Mutating a nanobody against a HigA antidote protein

The target is a bacterial HigA family addiction module antidote protein.

Target sequence: MKDLQDMVHGRKTRPAHPGEVISDILEDLEMTQTNFAEILGVSRRTVNEIIQGRRPVTVDMAIRIGKALGNGPQLWLNLQQKVDIWDAIQAHEEDYSKVTTIAS

Starting nanobody, numbered sequentially along the chain: EVQLVESGGGVVQPGGSLRLSCAASGFTYRLSFFYWYRQAAGIERELIASIFFKTLIDYADSVKGRFTISRDNSENTMYLQMNSLRAEDTGLYYCVKKPLGGLLSDNGPGVWGQGTLVTVSS

The two are predicted to dock like this:
């Protein structure tokens, strides 16, 4: 029914991956992925894979990114969670639709 | 130091369009969310759109599909394109800038414009 659609807030397209936001920020700061990776204490490949949407932002990475940018981890975790919920529903909608809501 | 000035409000018939602008001056707004709020008389302010850079955009259900938020970082200007306007869209429209860390707290401090009036009437 439409309660799965409520979980994605009526979206018709995939939410932005946190990597897209990070890419925009680095462009605005005129900072390379290599320099950002050095600041975060991770490999350049890790930063690149996140920016390309191939690697999720974990709690560890959200803390590192949040410390570096000064905004804490919660934005990054929330963005990753939105995309994860979307992806799961798109991939498994039929299975999730079989789950019934327990009235209280 | 940072000041926001809205413009583009006016009187328009139902079904019409308006484009609101929010010009920022002073030291602005690299790592900030930009928001549009509106307030009809006697009602609480309603968050209707938000934007961060080009990518992180959200809309209230009441305007989704009719309104489009955008920004031009090189000109320090944010826009709200309002199409298919209805009488219930009448109100005072504010642009707001909040620090990047204020996304999850609507109670955080922000810089508010004075507002621009939109009247949709036949």
């Amino acid at each position: 029914m439409k309660d799965l659609q409520d979980m994605v807030h009526g979206r018709k397209t995939r939410p932005a991956h946190p990597g897209e936001v990070i890419s925009d920020i680095l462009e605005d700061l005129e900072m390379t992925q290599t320099n950002f990776a050095e600041i975060l204490g991770v490999s350049r490949r890790t930063v690149n894979e996140i920016i390309q949407g191939r690697r999720p932002v974990t709690v560890d990475m959200a803390i590192r990114i949040g410390k570096a940018l000064g905004n804490g981890p919660q934005l990054w975790l929330n963005l990753q969670q939105k995309v994860d919920i979307w992806d799961a529903i798109q991939a498994h909608e039929e299975d999730y639709s079989k789950v019934t809501t327990i009235a209280s | 130091e940072v000041q926001l000035v809205e413009s583009g409000g006016g009187v328009v018939q139902p079904g019409g369009s308006l484009r609101l602008s929010c010009a920022a001056s002073g030291f602005t707004y690299r790592l900030s969310f930009f928001y549009w709020y509106r307030q009809a008389a006697g009602i609480e302010r309603e968050l209707i759109a938000s934007i961060f850079f080009k990518t992180l955009i959200d809309y209230a259900d009441s305007v989704k599909g009719r309104f489009t938020i955008s920004r031009d970082n090189s000109e320090n200007t944010m826009y709200l394109q309002m199409n298919s306007l209805r009488a219930e869209d009448t109100g005072l429209y504010y642009c707001v800038k909040k620090p990047l860390g204020g996304l999850l707290s609507d109670n955080g401090p922000g810089v508010w414009g004075q507002g621009t009036l939109v009247t949709v009437s036949s």

None of these binders was made or tested, so every structure and binding effect here is a computed prediction.

Versus the starting nanobody, the F53T/L103Y mutant is predicted to be a much stronger binder. In CDR2, Phe53 lies against target Asp24, Ile25 and Asp28. The smaller Thr53 hydrogen bonds to Asp24, and the backbone of binder Thr55 now does too. In CDR3, Tyr103 reaches target Pro73 and Gln74, where leucine had no stable partner. Either mutation could account for the gain, and both are carried forward as the current lead.

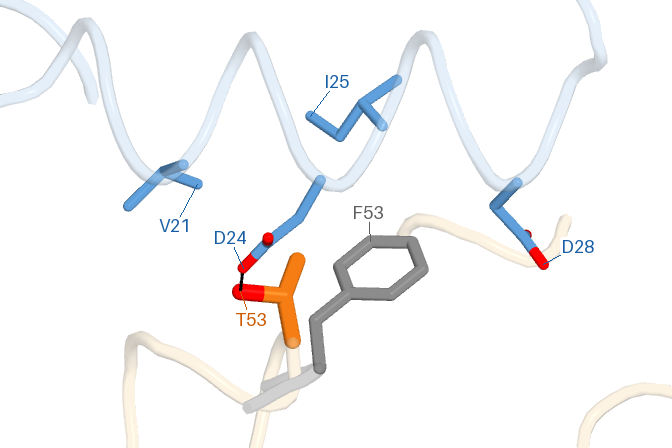
F53T beside target Val21, Asp24, Ile25 and Asp28, with the old side chain gray, the new one orange and target residues blue. Dashes in these pictures mark polar contacts in a single prediction; some don't hold up in repeat predictions, and the text doesn't count them.

The F33T/L56V mutant is expected to bind far less strongly than the current lead. Phe33 in CDR1 rests on target Leu75, which threonine fails to hold. Shortening Leu56 in CDR2 keeps target Val21 but gives up Leu79, which binder Leu104 picks up as the pose shifts. Lost hydrophobic packing at either site is the likely cost.

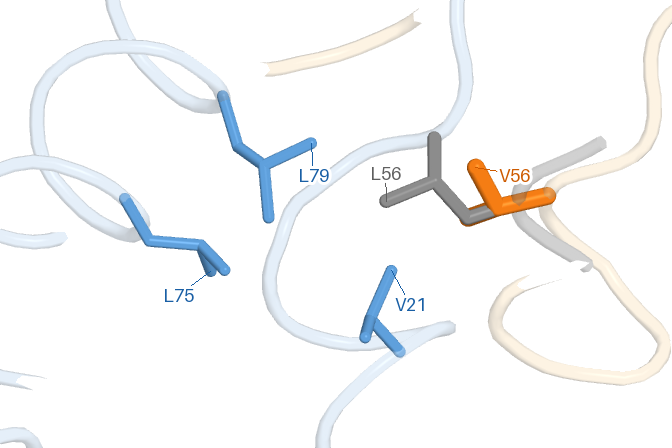
L56V near target Val21, Leu75 and Leu79.

Under T53Y/K54N, predicted affinity falls sharply. Tyr53 covers more of the target helix and hydrogen bonds to its Asp28, but the bonds from Thr53 and the Thr55 backbone to target Asp24 disappear. Neutral Asn54 also loses the lysine's salt bridge to target Glu27. Broader coverage seems a poor trade for these polar contacts.

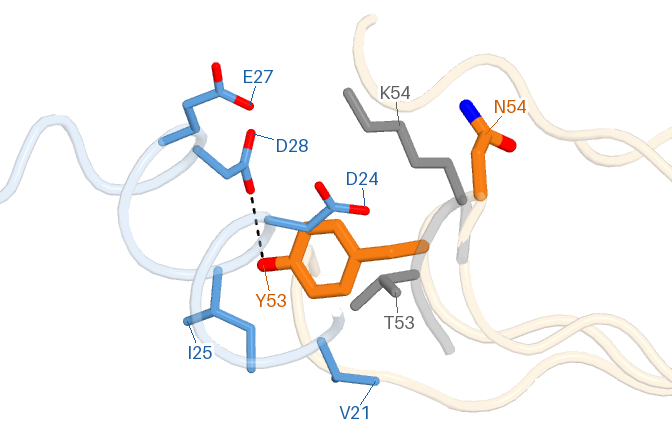
T53Y/K54N alongside target Asp24, Ile25, Glu27 and Asp28.

Against the current lead, K54G/Y103K is modelled as a much weaker binder. Glycine removes the salt bridge to target Glu27 and most contact with Asp24, while Lys103 lets go of target Pro73 and Gln74. Binder Arg30, Leu31 and Phe52 lose contacts too. With two loops changed, the damage cannot be assigned to one mutation.

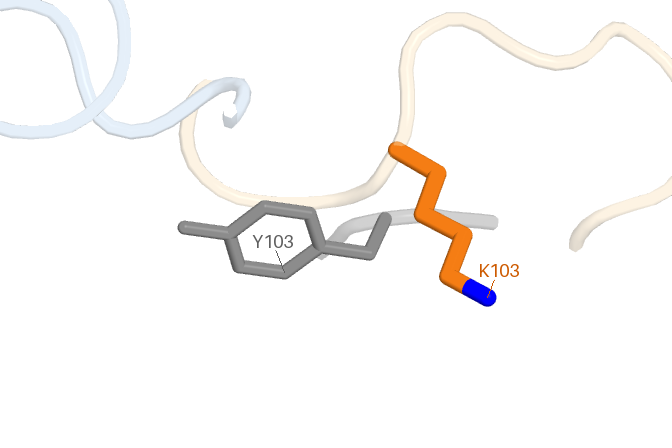
Y103K, with the old binder overlaid on the new pose and no target residue close enough to draw.

The T53A/G101S mutant is predicted to bind much less strongly. Alanine has no hydroxyl to offer target Asp24 and only grazes the helix. In CDR3, Gly101 merely brushes target Asn71 and Gly72, and serine makes no lasting contact. The missing hydrogen bond is the more obvious suspect, though this pair does not isolate it.

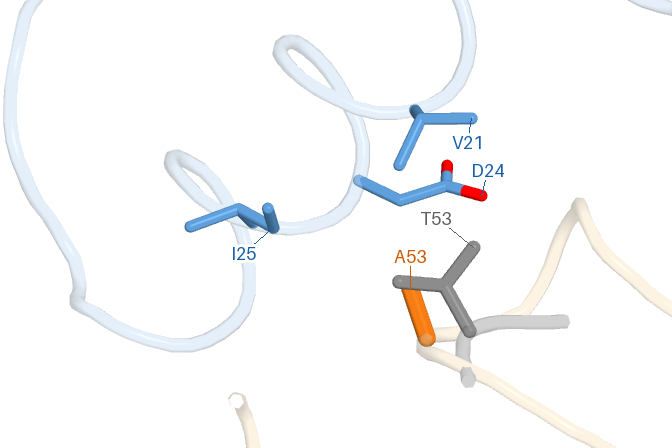
T53A facing target Val21, Asp24 and Ile25.

Under L31Y, computed affinity hardly moves. This CDR1 position stays on target Ile25 and exchanges Leu69 for Leu29. Elsewhere, binder framework Asn73 gains contact with target Asp28, while binder Phe52 leaves Ile25. The hydrophobic patch appears to accept either side chain, and the lead keeps leucine.

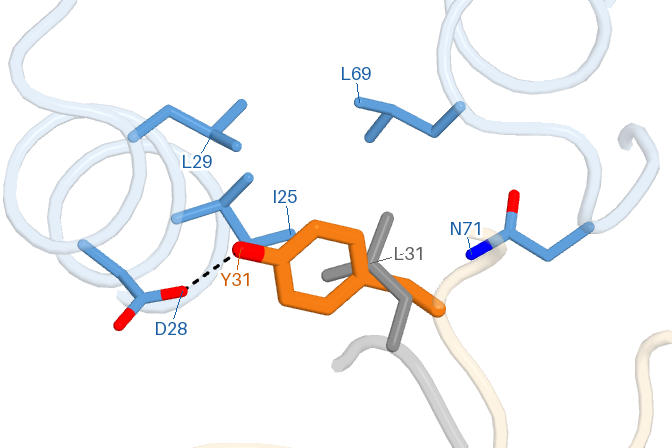
L31Y among target Ile25, Leu29 and Leu69.

Versus the current lead, L31I/F52Y is expected to be about as good a binder. Ile31 also swaps target Leu69 for Leu29. In CDR2, Tyr52 retains the ring's contacts with target Val21, Ile25 and Leu75, adding Trp76 and a hydrogen bond to Asn71. Binder Tyr103 gains target Leu75, while binder Arg30 loses its salt bridge to Asp28. The extra contacts bring no clear benefit, and neither mutation is kept.

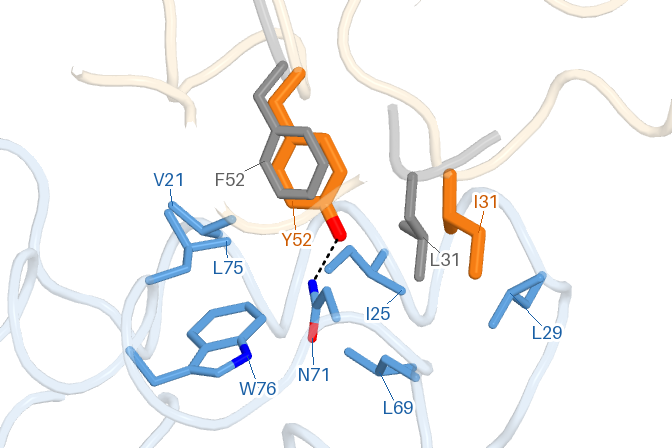
L31I/F52Y with target Val21, Ile25, Leu29, Asn71, Leu75 and Trp76.

The T53H/L100T mutant binds far less strongly in the prediction. His53 hydrogen bonds to target Asp28 instead of Asp24, and the Thr55 backbone bond to Asp24 goes too. Binder Lys54 switches from target Glu27 to Asp28, which loses its bridge to binder Arg30. In CDR3, Thr100 largely withdraws from target Asn71, although Gly102 gains a backbone hydrogen bond there. A disrupted network around Asp24 may outweigh the new bonds.

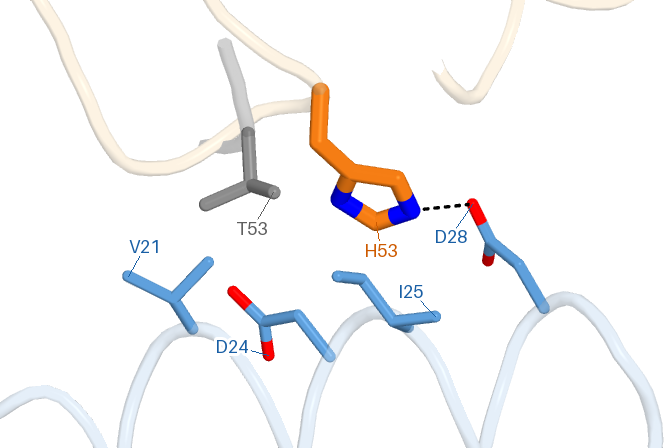
T53H next to target Asp24, Ile25 and Asp28.

Under R30N, predicted affinity stays about level. Arg30 in CDR1 forms a salt bridge with target Asp28 and hydrogen bonds to its backbone, whereas asparagine holds on to nothing. These contacts apparently add little, perhaps because water competes well for them. The lead retains arginine.

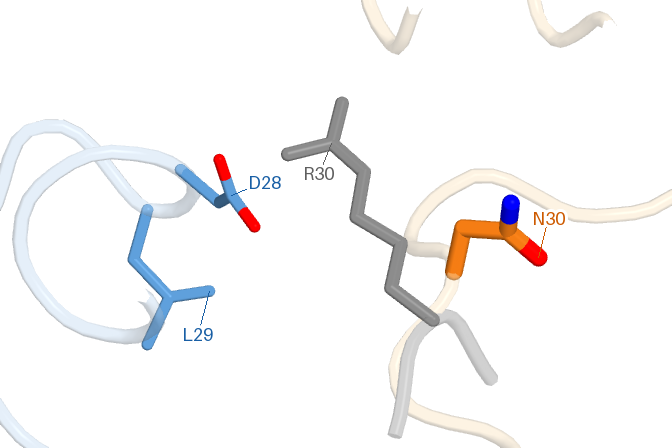
R30N near target Asp28 and Leu29.

Compared with the current lead, T55S is predicted to be the stronger binder. Both residues at this CDR2 position sit against target Glu20 and hydrogen bond to Asp24 through side chain and backbone, so the contacts do not explain the gain. Dropping the methyl group might let the loop settle more comfortably. T55S joins F53T/L103Y in the current lead.

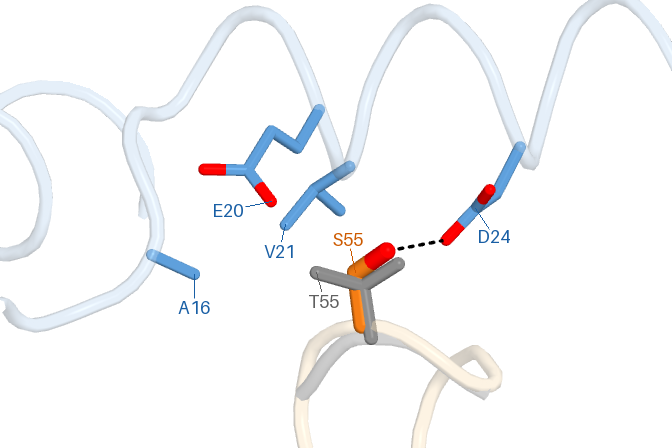
T55S beside target Ala16, Glu20, Val21 and Asp24.

The G101T mutant is expected to bind about as strongly as this new lead. Glycine skims target Gly70 and Asn71, and threonine only skims Asn71. The added side chain seems to find little to grip, so it is not kept.

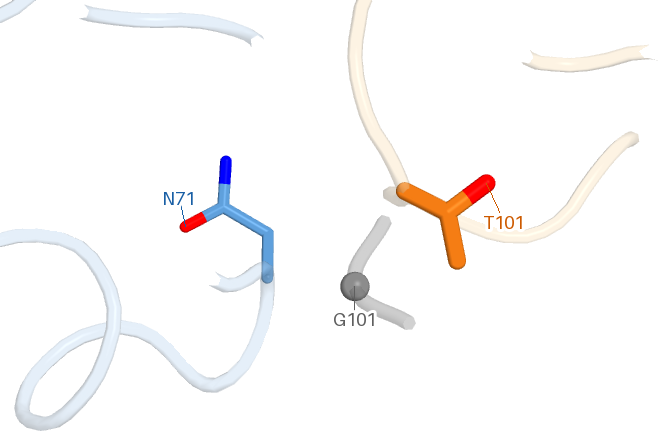
G101T near target Asn71, with the old binder overlaid on the new pose.

Under L56S/D58E, modelled affinity moves downward. Small, polar Ser56 gives up most of leucine's packing against target Val21 and Leu79. The pose shifts, and Glu58 in CDR2 forms a salt bridge to target Lys82 that the shorter aspartate lacked. That charge pair apparently cannot repay the lost hydrophobic contact.

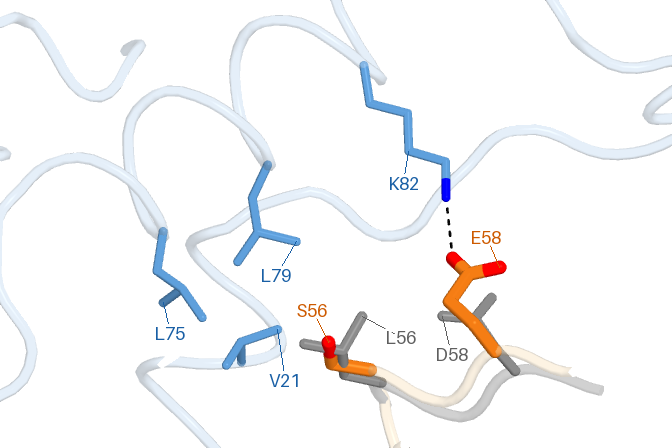
L56S/D58E with target Val21, Leu75, Leu79 and Lys82.

Versus the current lead, L31Y/S55K is predicted to be a much weaker binder. Tyr31 again trades target Leu69 for Leu29, and adds a backbone hydrogen bond to Asn71. Lys55 keeps the backbone bond to target Asp24 but loses serine's side-chain bond and its contact with Glu20. Binder Lys54 also loses a salt bridge to Asp24. Since L31Y alone was neutral on the previous lead, S55K is the likelier cause, despite bringing positive charge to an acidic surface.

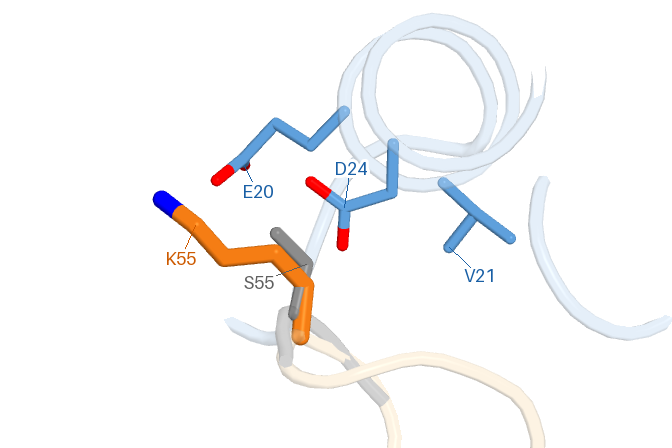
S55K facing target Glu20, Val21 and Asp24.

The K98D mutant is computed to bind about as strongly. Neither residue at this CDR3 position has a steady target partner, which may be why even a charge reversal is tolerated. The lead keeps lysine.

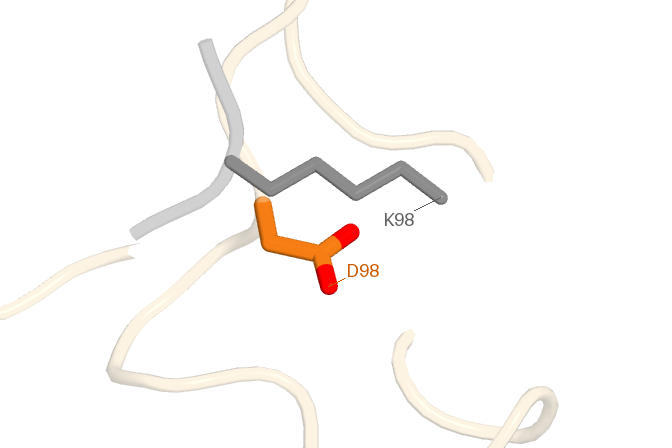
K98D, with no target residue near enough to draw.

Under K54Y/L56I, expected affinity drops steeply. Tyr54 forfeits the salt bridges to target Asp24 and Glu27. Ile56 still touches target Val21 and Leu79, although binder Ser55 slips off target Glu20. Losing the charge is a plausible cause, but isoleucine's different branching could also matter.

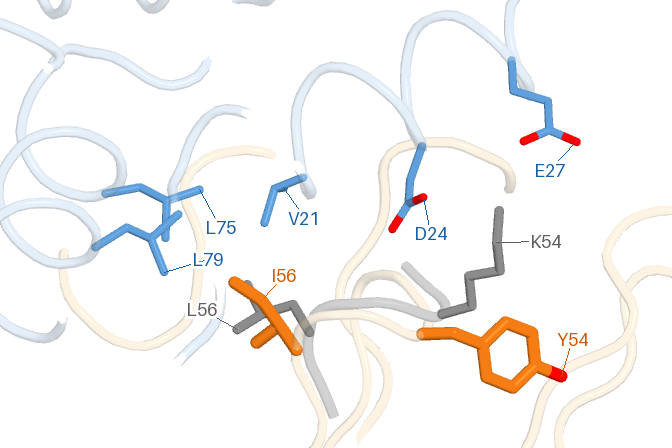
K54Y/L56I alongside target Val21, Asp24, Glu27 and Leu79.

Against the current lead, T53N is predicted to be a far weaker binder. Asparagine still rests against target Asp24 but does not hydrogen bond to it. This single mutation shows that polarity alone is insufficient here, and suggests that threonine holds its hydroxyl at a distance and angle the amide cannot match.

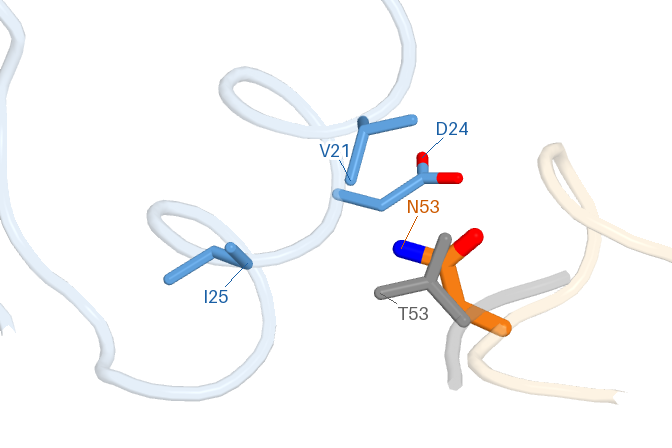
T53N beside target Val21, Asp24 and Ile25.

The T53A/K54R mutant is expected to bind much less strongly. Arg54 preserves the salt bridges to target Asp24 and Glu27 and adds Asp28. However, Ala53 loses the Asp24 hydrogen bond, and binder Ser55 and Leu56 come away from target Glu20 and Val21, respectively. More charge pairing seems unable to rescue a loosened CDR2.

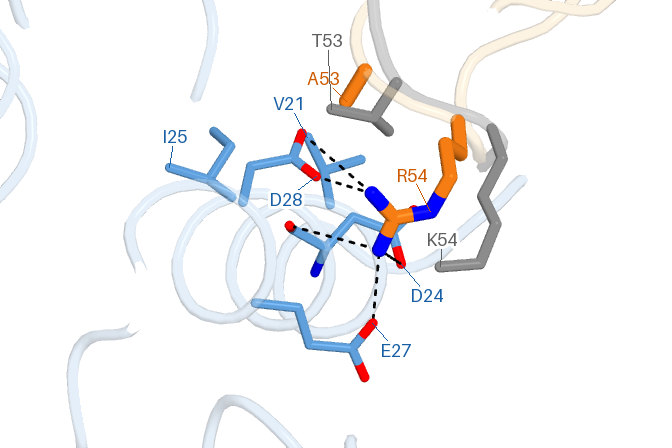
T53A/K54R with target Val21, Asp24, Glu27 and Asp28.

Under T53A/L100N, computed affinity falls a long way. Position 100 remains marginal near target Asn71, and binder Tyr103 gains target Asn78. With alanine, the Asp24 hydrogen bond is again absent, as are the neighbors' contacts with target Glu20 and Val21 and the bridge from binder Lys54 to Asp24. The recurring pattern points toward the loss of Thr53.

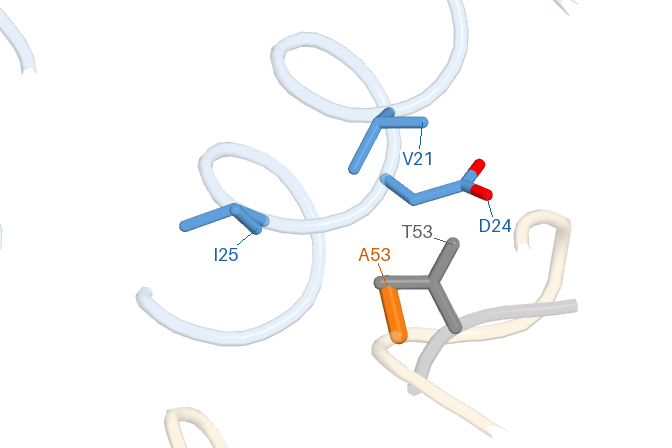
T53A near target Val21, Asp24 and Ile25.

Versus the current lead, G102R is modelled as an equally good binder. Glycine in CDR3 lightly touches target Gly70 and Asn71, and arginine does no more with Asn71 and Gly72. It finds no salt bridge on this uncharged stretch of loop and is not kept.

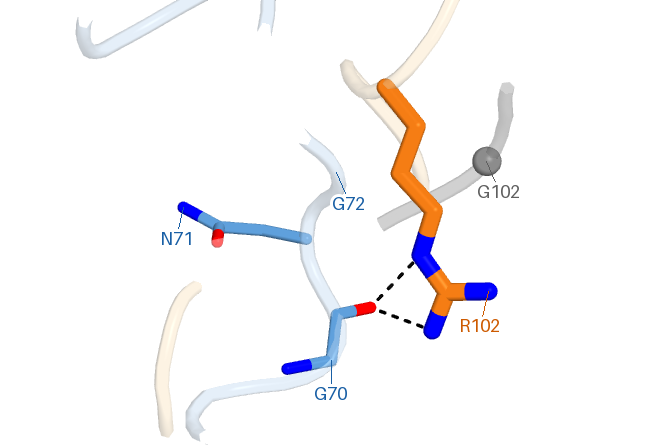
G102R by target Gly70, Asn71 and Gly72, with the old binder overlaid on the new pose.

The best design overall is F53T/T55S/L103Y. It is predicted to bind much more strongly than the starting nanobody, with moderate confidence in the modelled interface.

Final sequence: EVQLVESGGGVVQPGGSLRLSCAASGFTYRLSFFYWYRQAAGIERELIASIFTKSLIDYADSVKGRFTISRDNSENTMYLQMNSLRAEDTGLYYCVKKPLGGYLSDNGPGVWGQGTLVTVSS

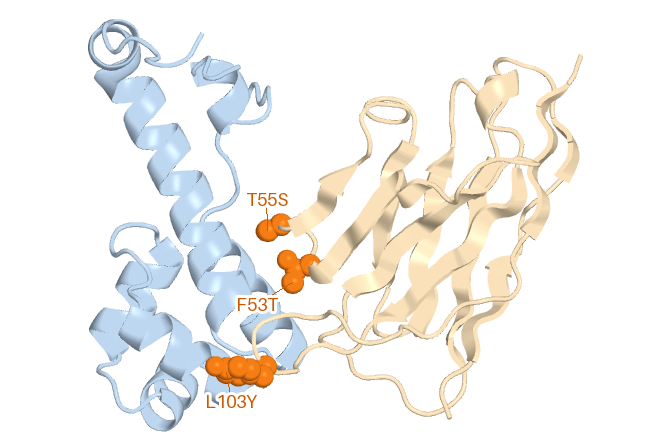
The final complex, with the target pale blue, the binder pale orange and side chains that differ from the start as orange spheres.

For this target, the predictions favor a CDR2 fitted closely around target Asp24. That means threonine at binder position 53 and serine at 55 to supply hydrogen bonds, with a positive residue at 54, lysine here, pairing with target Asp24 and Glu27. They also favor hydrophobic support from binder Leu31, Phe33, Phe52 and Leu56 across target Val21, Ile25, Leu69, Leu75 and Leu79, with some freedom among bulky side chains at 31 and 52.

Binder Tyr103 is less certain, since it is never changed alone and is not among the final model's steady contacts. The substitutions tried at binder positions 30, 98, 101 and 102 make little predicted difference. The models argue most directly against replacing Thr53. On the evidence of paired mutations, they also disfavor removing the charge at 54, placing lysine at 55 and shrinking Phe33 or Leu56, even when new contacts appear elsewhere.